Researcher: The site on this HTH hxlR-type domain-containing protein from Bacteroidales is largely helical, and mixes greasy side chains with charged ones. How does a nanobody cover the former without stranding the latter?
Target: MKYERKIPIDLDCGVTIYQIMVGGKWKPYLINCMNCGLKRPSELLRAIPGATKRVLAQKLNEMEQMGLVTKRLYPETPPRAEYELTETGRSLIPIIRLMDEWGLKHSCLFNEKGQYVGQNHGG
Starting nanobody: DVQLVESGGGLVQPGGSLRLSCAASGRTLSILDTGWFRQAPGKEREFVVAIASFNVTIDAVSLEGRFTISRDNAKNTVYLQINSLRPEDTAVYYCASHTLTDDGNIREAENFDYWGQGTLVTVSS

In silico complex, binder last:
Amino acid sequence: MKYERKIPIDLDCGVTIYQIMVGGKWKPYLINCMNCGLKRPSELLRAIPGATKRVLAQKLNEMEQMGLVTKRLYPETPPRAEYELTETGRSLIPIIRLMDEWGLKHSCLFNEKGQYVGQNHGG
Amino acid sequence: DVQLVESGGGLVQPGGSLRLSCAASGRTLSILDTGWFRQAPGKEREFVVAIASFNVTIDAVSLEGRFTISRDNAKNTVYLQINSLRPEDTAVYYCASHTLTDDGNIREAENFDYWGQGTLVTVSS
Repeated sequence: MKYERKIPIDLDCGVTIYQIMVGGKWKPYLINCMNCGLKRPSELLRAIPGATKRVLAQKLNEMEQMGLVTKRLYPETPPRAEYELTETGRSLIPIIRLMDEWGLKHSCLFNEKGQYVGQNHGG
Repeated sequence: DVQLVESGGGLVQPGGSLRLSCAASGRTLSILDTGWFRQAPGKEREFVVAIASFNVTIDAVSLEGRFTISRDNAKNTVYLQINSLRPEDTAVYYCASHTLTDDGNIREAENFDYWGQGTLVTVSS
């Protein structure tokens, strides 16, 4: 018997919609990279050294299906791909930057190993 | 407004290393894209390396990874580490930053709003 979701996704909650479309580690990075002018998979991979080619390709495909990017194929051998943000994808930039700014203001709550050490740390 | 002050330039031998600093005031660099450009005498200003949100770094592939950028948010300072210096690296190095308002290629100097006065790096031949 296949497992079924017990609690439906709350589509009246905008944060839930955001998490469905953009959630996870690499999609905000890819959006930021494309906003900086990077278009090719090789450029994106170079700019995000913690990610693998396979994972980035999977994330780019998900983003295309969600209408956040468009993929353009050039007729070469082998075909060359370029990605660009759609208007919807571009609209996420201010949000992602605010999230990054907020997180950086709270970085003092974490030590160099990325462990939470709390406000008594002086931050 | 952002004010940028570069430092750390000087005379070095080929094969040596140098670290340049770019100290910012007015705004924190954590919300700005910051890059390094260089200009050799008689040449156009060229892109070296930049750091954007999420500590994403973009470098000029022609420089073979010899140029590394980092950011210290507590000091509001961006660094450029230059390794394996060559005579052709002799140039004035400029720090630049901007708030993205349009589609801007971070590798293009015309997309940067704020510039330092530059610091000279001389590599002896």

Modeller: All structures and binding changes here are computed, and none is confirmed by measurement. Numbering is sequential along each chain, not by an antibody scheme.

Researcher: Is the binder's I58→V, in CDR2, predicted to be neutral for binding?

Modeller: No, detrimental. I58 rests against target L38, and the mutant has no reliable pose. Valine is a carbon shorter and may not reach that leucine as well.

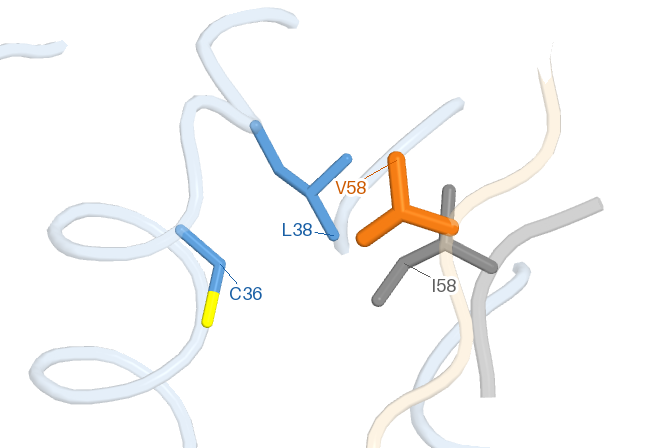
I58→V near target C36 and L38, with the old side chain gray, the new one orange and target residues blue. The close-ups each come from a single predicted structure, whose polar contacts are dashed; the text follows the consensus of the predictions, so the two can differ.

Researcher: Is predicted binding lower or higher after D59→E in CDR2?

Modeller: Lower. D59 forms a salt bridge with target R46, and the mutant cannot be placed confidently. The charge is unchanged, so the extra length probably suits the pairing less well.

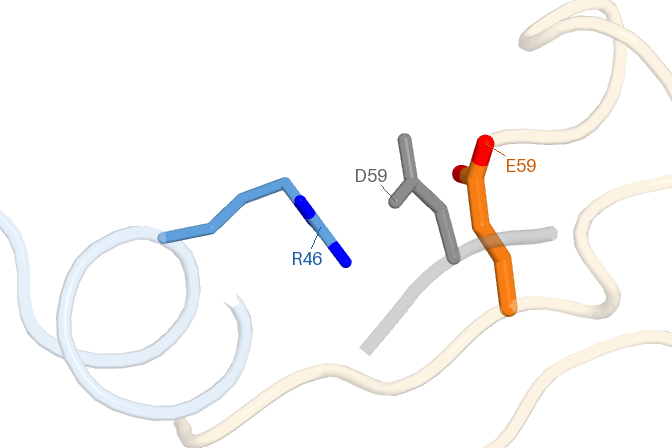
D59→E beside target R46.

Researcher: Does N105→W in CDR3 improve the modelled fit?

Modeller: No, predicted binding worsens greatly. N105 only grazes target C36 and G37, and the mutant's pose is uncertain. There may be no room for an indole ring.

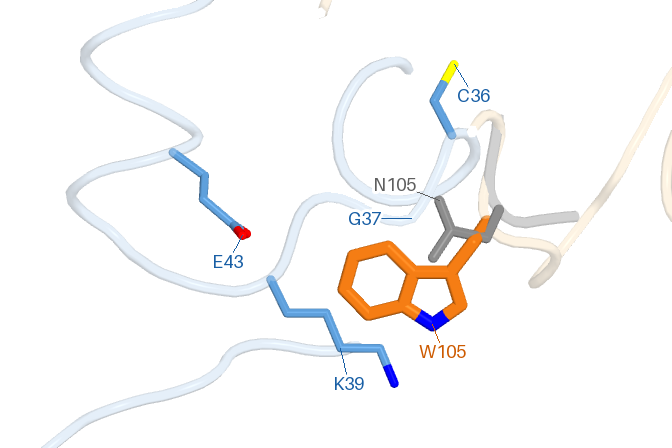
N105→W near target C36, G37, K39 and E43.

Researcher: Is the nanobody expected to bind better with N105→L?

Modeller: No, worse, though less so than with tryptophan, and again without a dependable pose. Leucine is close to asparagine in size, so polarity or shape may matter as well as bulk.

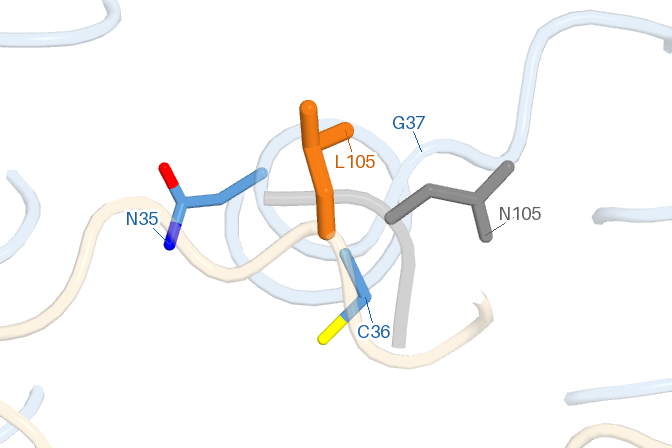
N105→L near target N35, C36 and G37.

Researcher: Is the I31→L mutant, in CDR1, predicted to bind more tightly than the running best?

Modeller: No, about as tightly. Either isomer lies against target E101. The salt bridge from binder D33 to target R97 disappears at no evident cost. I31 stays.

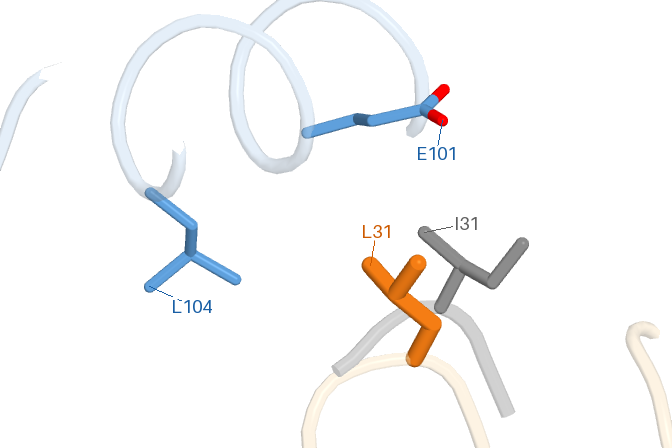
I31→L near target E101 and L104.

Researcher: Does predicted binding go down after F54→Y in CDR2?

Modeller: No, it stays level. Both rings nestle among target P28, Y29, I96 and D100. Tyrosine adds hydrogen bonds to the backbone of I96 and, through its own backbone, to D100, while binder D103 loses its packing against target R90. These may cancel, and F54 stays.

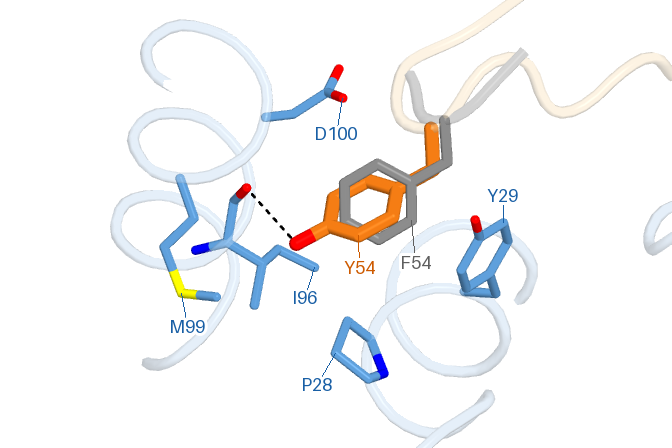
F54→Y among target P28, Y29, I96, M99 and D100.

Researcher: Is I106→L in CDR3 a neutral change in the predictions?

Modeller: No, it's detrimental. I106 leans on target C36, and their backbones share a hydrogen bond. The mutant has no trustworthy pose. Isoleucine's branch next to the backbone may help hold that geometry.

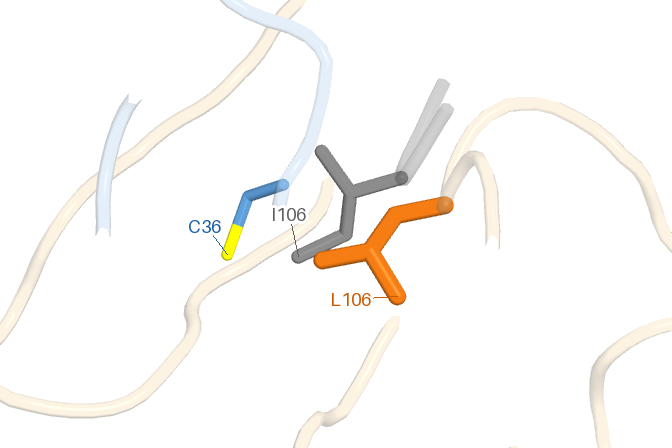
I106→L beside target C36.

Researcher: Is computed binding lower or higher after F54→Q?

Modeller: Much lower, with no convincing pose. A polar amide is presumably a poor substitute for a hydrophobic group against target P28, Y29 and I96.

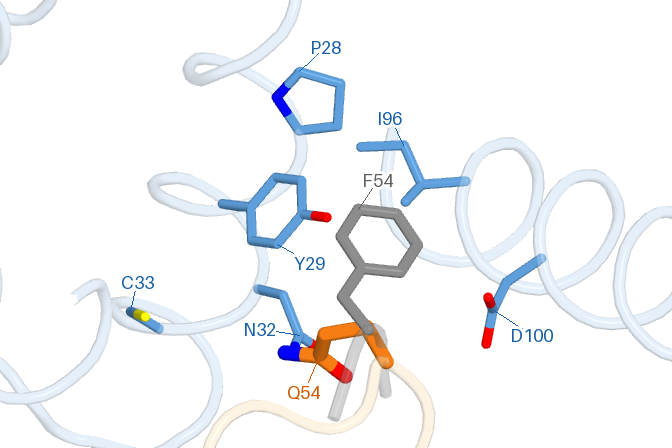
F54→Q laid onto the earlier design's pose, among target P28, Y29, N32, C33, I96 and D100.

Researcher: Does S53→K in CDR2 improve predicted complementarity?

Modeller: No, predicted binding worsens. The backbone of S53 hydrogen bonds to target N32, and the mutant's placement is unclear. A long, positive lysine may crowd this spot or be repelled by target R97.

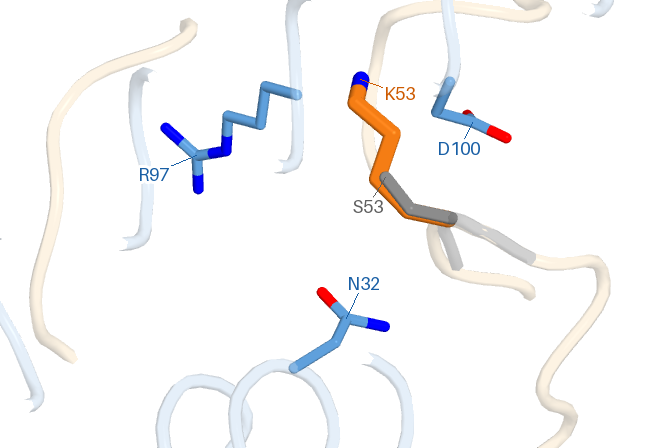
S53→K near target N32, R97 and D100.

Researcher: Does the modelled nanobody bind better with A52→I in CDR2?

Modeller: Yes, better. Alanine just brushes target N32 and C36, whereas isoleucine packs against C36, probably filling spare space. Binder V56 also trades target C33 for Y29 and A47, and binder N105 settles against target G37. This mutant becomes the running best.

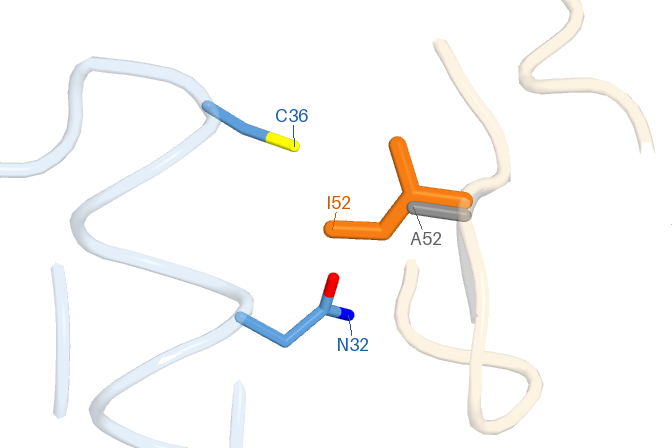
A52→I beside target N32 and C36.

Researcher: Is the D33→E mutant, in CDR1, expected to bind more tightly than that?

Modeller: No, about as tightly. In the running best, D33 hardly reaches target C36 and R97. Glutamate makes a salt bridge to R97, but perhaps burying the charges costs what pairing them gains. D33 stays.

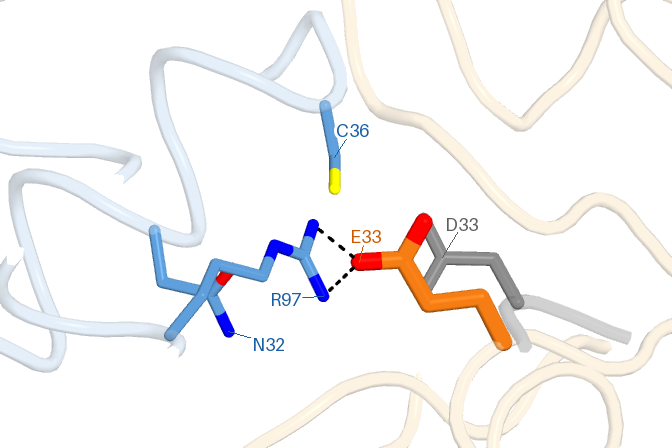
D33→E near target N32, C36 and R97.

Researcher: Does predicted binding fall after R107→H in CDR3?

Modeller: Yes, it falls. Arginine forms a salt bridge with target E43 and a hydrogen bond to the backbone of target G37. Histidine, shorter and mostly uncharged, loses both and only skims target L38.

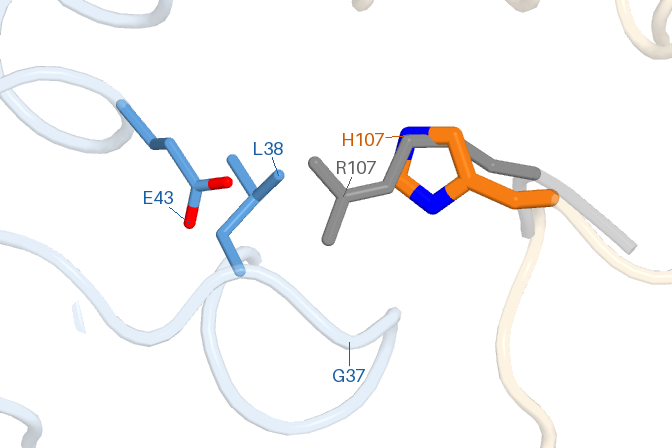
R107→H near target G37, L38 and E43.

Researcher: Is I106→V neutral as far as predicted binding goes?

Modeller: Yes, neutral. Valine keeps the packing and the backbone hydrogen bond with target C36. It branches where isoleucine does and leucine does not, which supports the idea that shape matters here. I106 stays.

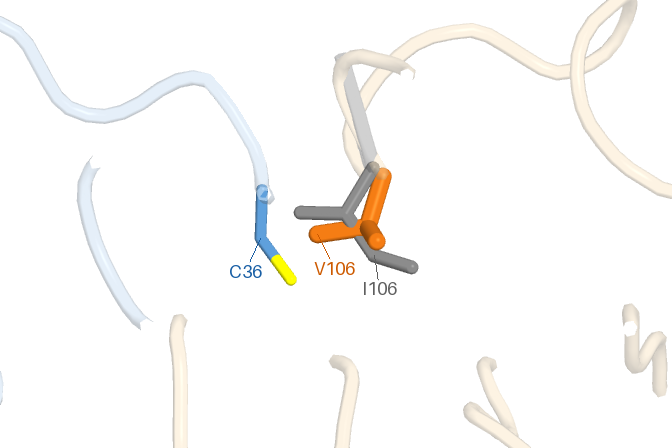
I106→V beside target C36.

Researcher: With I52 in place, is predicted binding lower or higher after N105→W?

Modeller: Far lower again. N105 now sits against target G37, and the tryptophan mutant still lacks a reliable pose. The ring seems as hard to accommodate as before.

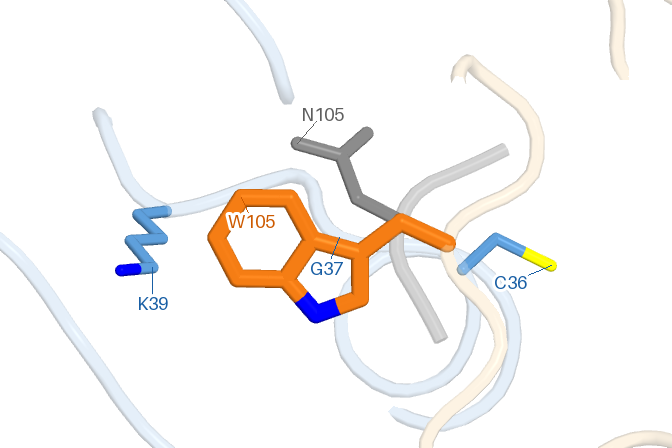
N105→W near target C36, G37 and K39.

Researcher: Does V56→T in CDR2 improve the modelled fit?

Modeller: Yes, predicted binding improves. Valine packs against target Y29 and A47, threonine against A47 alone, so the contacts don't explain the gain. The edit joins I52 in the running best.

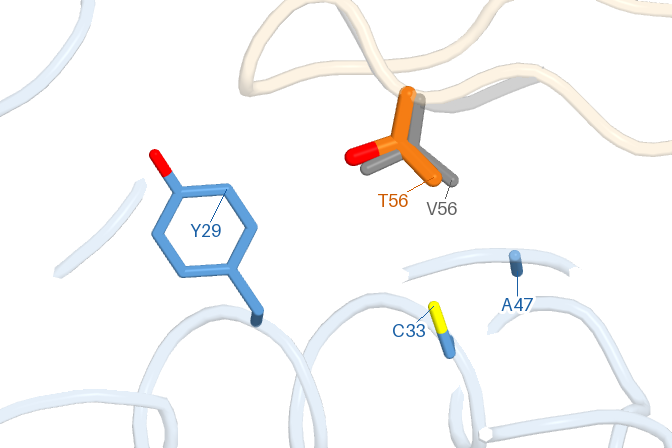
V56→T near target Y29, C33 and A47.

Researcher: Is binding expected to be better with L32→Y in CDR1?

Modeller: No, about the same. Neither side chain makes lasting contact with the target, so L32 stays.

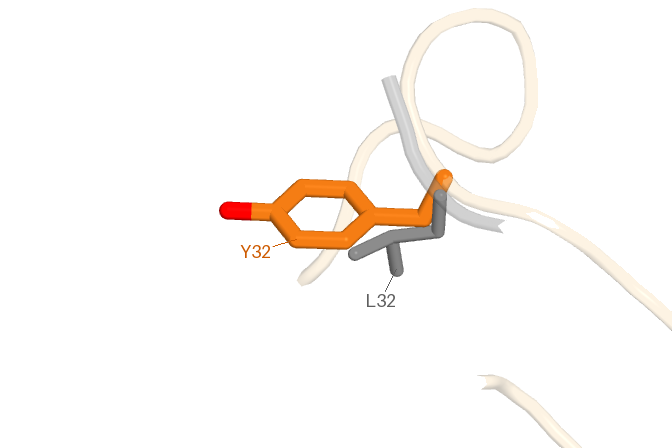
L32→Y, with no target residue close enough to be drawn.

Researcher: Is the F54→L mutant predicted to bind more tightly than the running best?

Modeller: Yes, more tightly, and the edit is kept. Leucine retains the packing with target P28, Y29, I96 and D100 and adds a backbone hydrogen bond to D100. Tyrosine made that bond too, without a gain, so it may not be the whole reason. Given glutamine's result, this pocket seems to need a hydrophobic group, though not a ring.

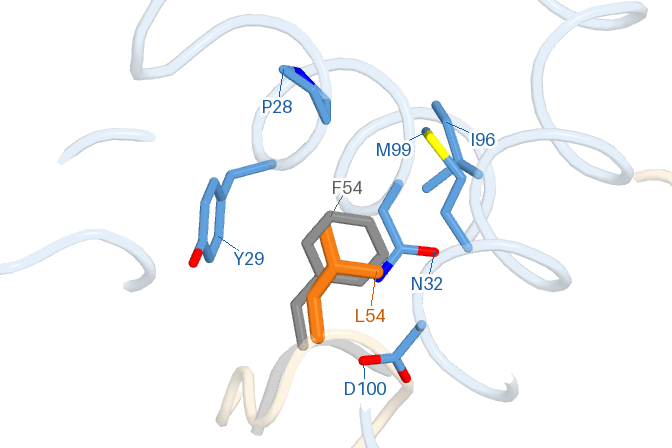
F54→L among target P28, Y29, N32, I96, M99 and D100.

Researcher: With L54 present, does predicted binding go down after L32→Y?

Modeller: No, it stays level. Both residues still lack steady contact with the target, and leucine is retained.

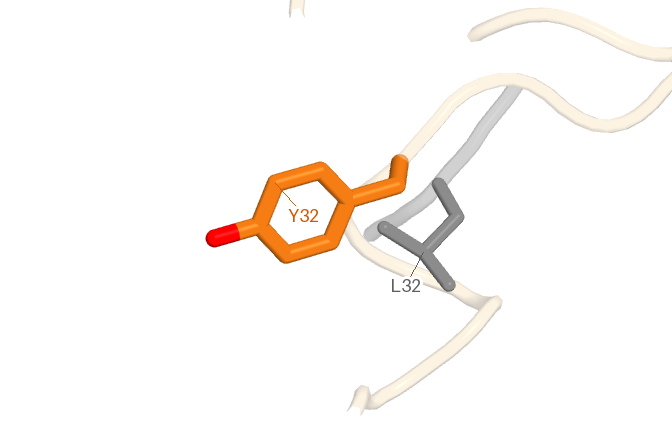
L32→Y in the L54 design, with no target residue near enough to be drawn.

Researcher: Which design comes out best overall?

Modeller: The one carrying A52→I + F54→L + V56→T, all in CDR2. It is predicted to bind far better than the start, with moderate confidence in its interface.
Final nanobody: DVQLVESGGGLVQPGGSLRLSCAASGRTLSILDTGWFRQAPGKEREFVVAIISLNTTIDAVSLEGRFTISRDNAKNTVYLQINSLRPEDTAVYYCASHTLTDDGNIREAENFDYWGQGTLVTVSS

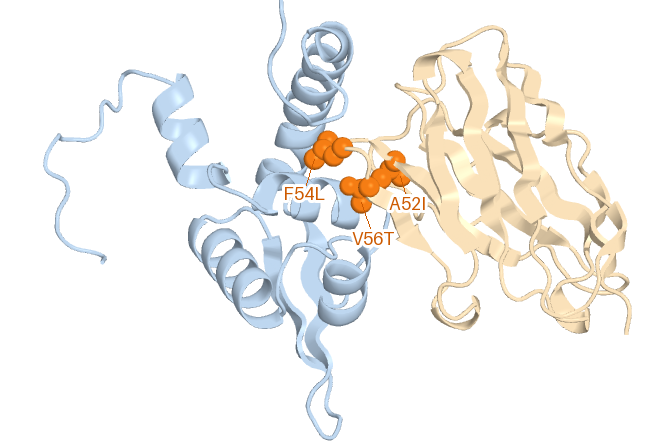
The whole final complex, with the target pale blue, the binder pale orange and side chains that differ from the start as orange spheres.

Researcher: What does this target want from a binder?

Modeller: The predictions favor hydrophobic packing from CDR2: isoleucine at 52 against target N32 and C36, leucine at 54 in the pocket of target P28, Y29, I96 and D100, and isoleucine at 58 against target L38. They prefer serine to lysine at 53 and threonine to valine at 56. In CDR3 they favor asparagine at 105 and isoleucine or valine at 106, beside target G37 and C36. For the charges, they favor aspartate at 59 facing target R46 and arginine at 107 facing target E43. CDR1 tolerates the edits tried at 31 to 33.

They argue against glutamine at 54, tryptophan or leucine at 105, and histidine at 107. Even mild swaps fare worse when they shorten 58, lengthen 59 or move the branch at 106.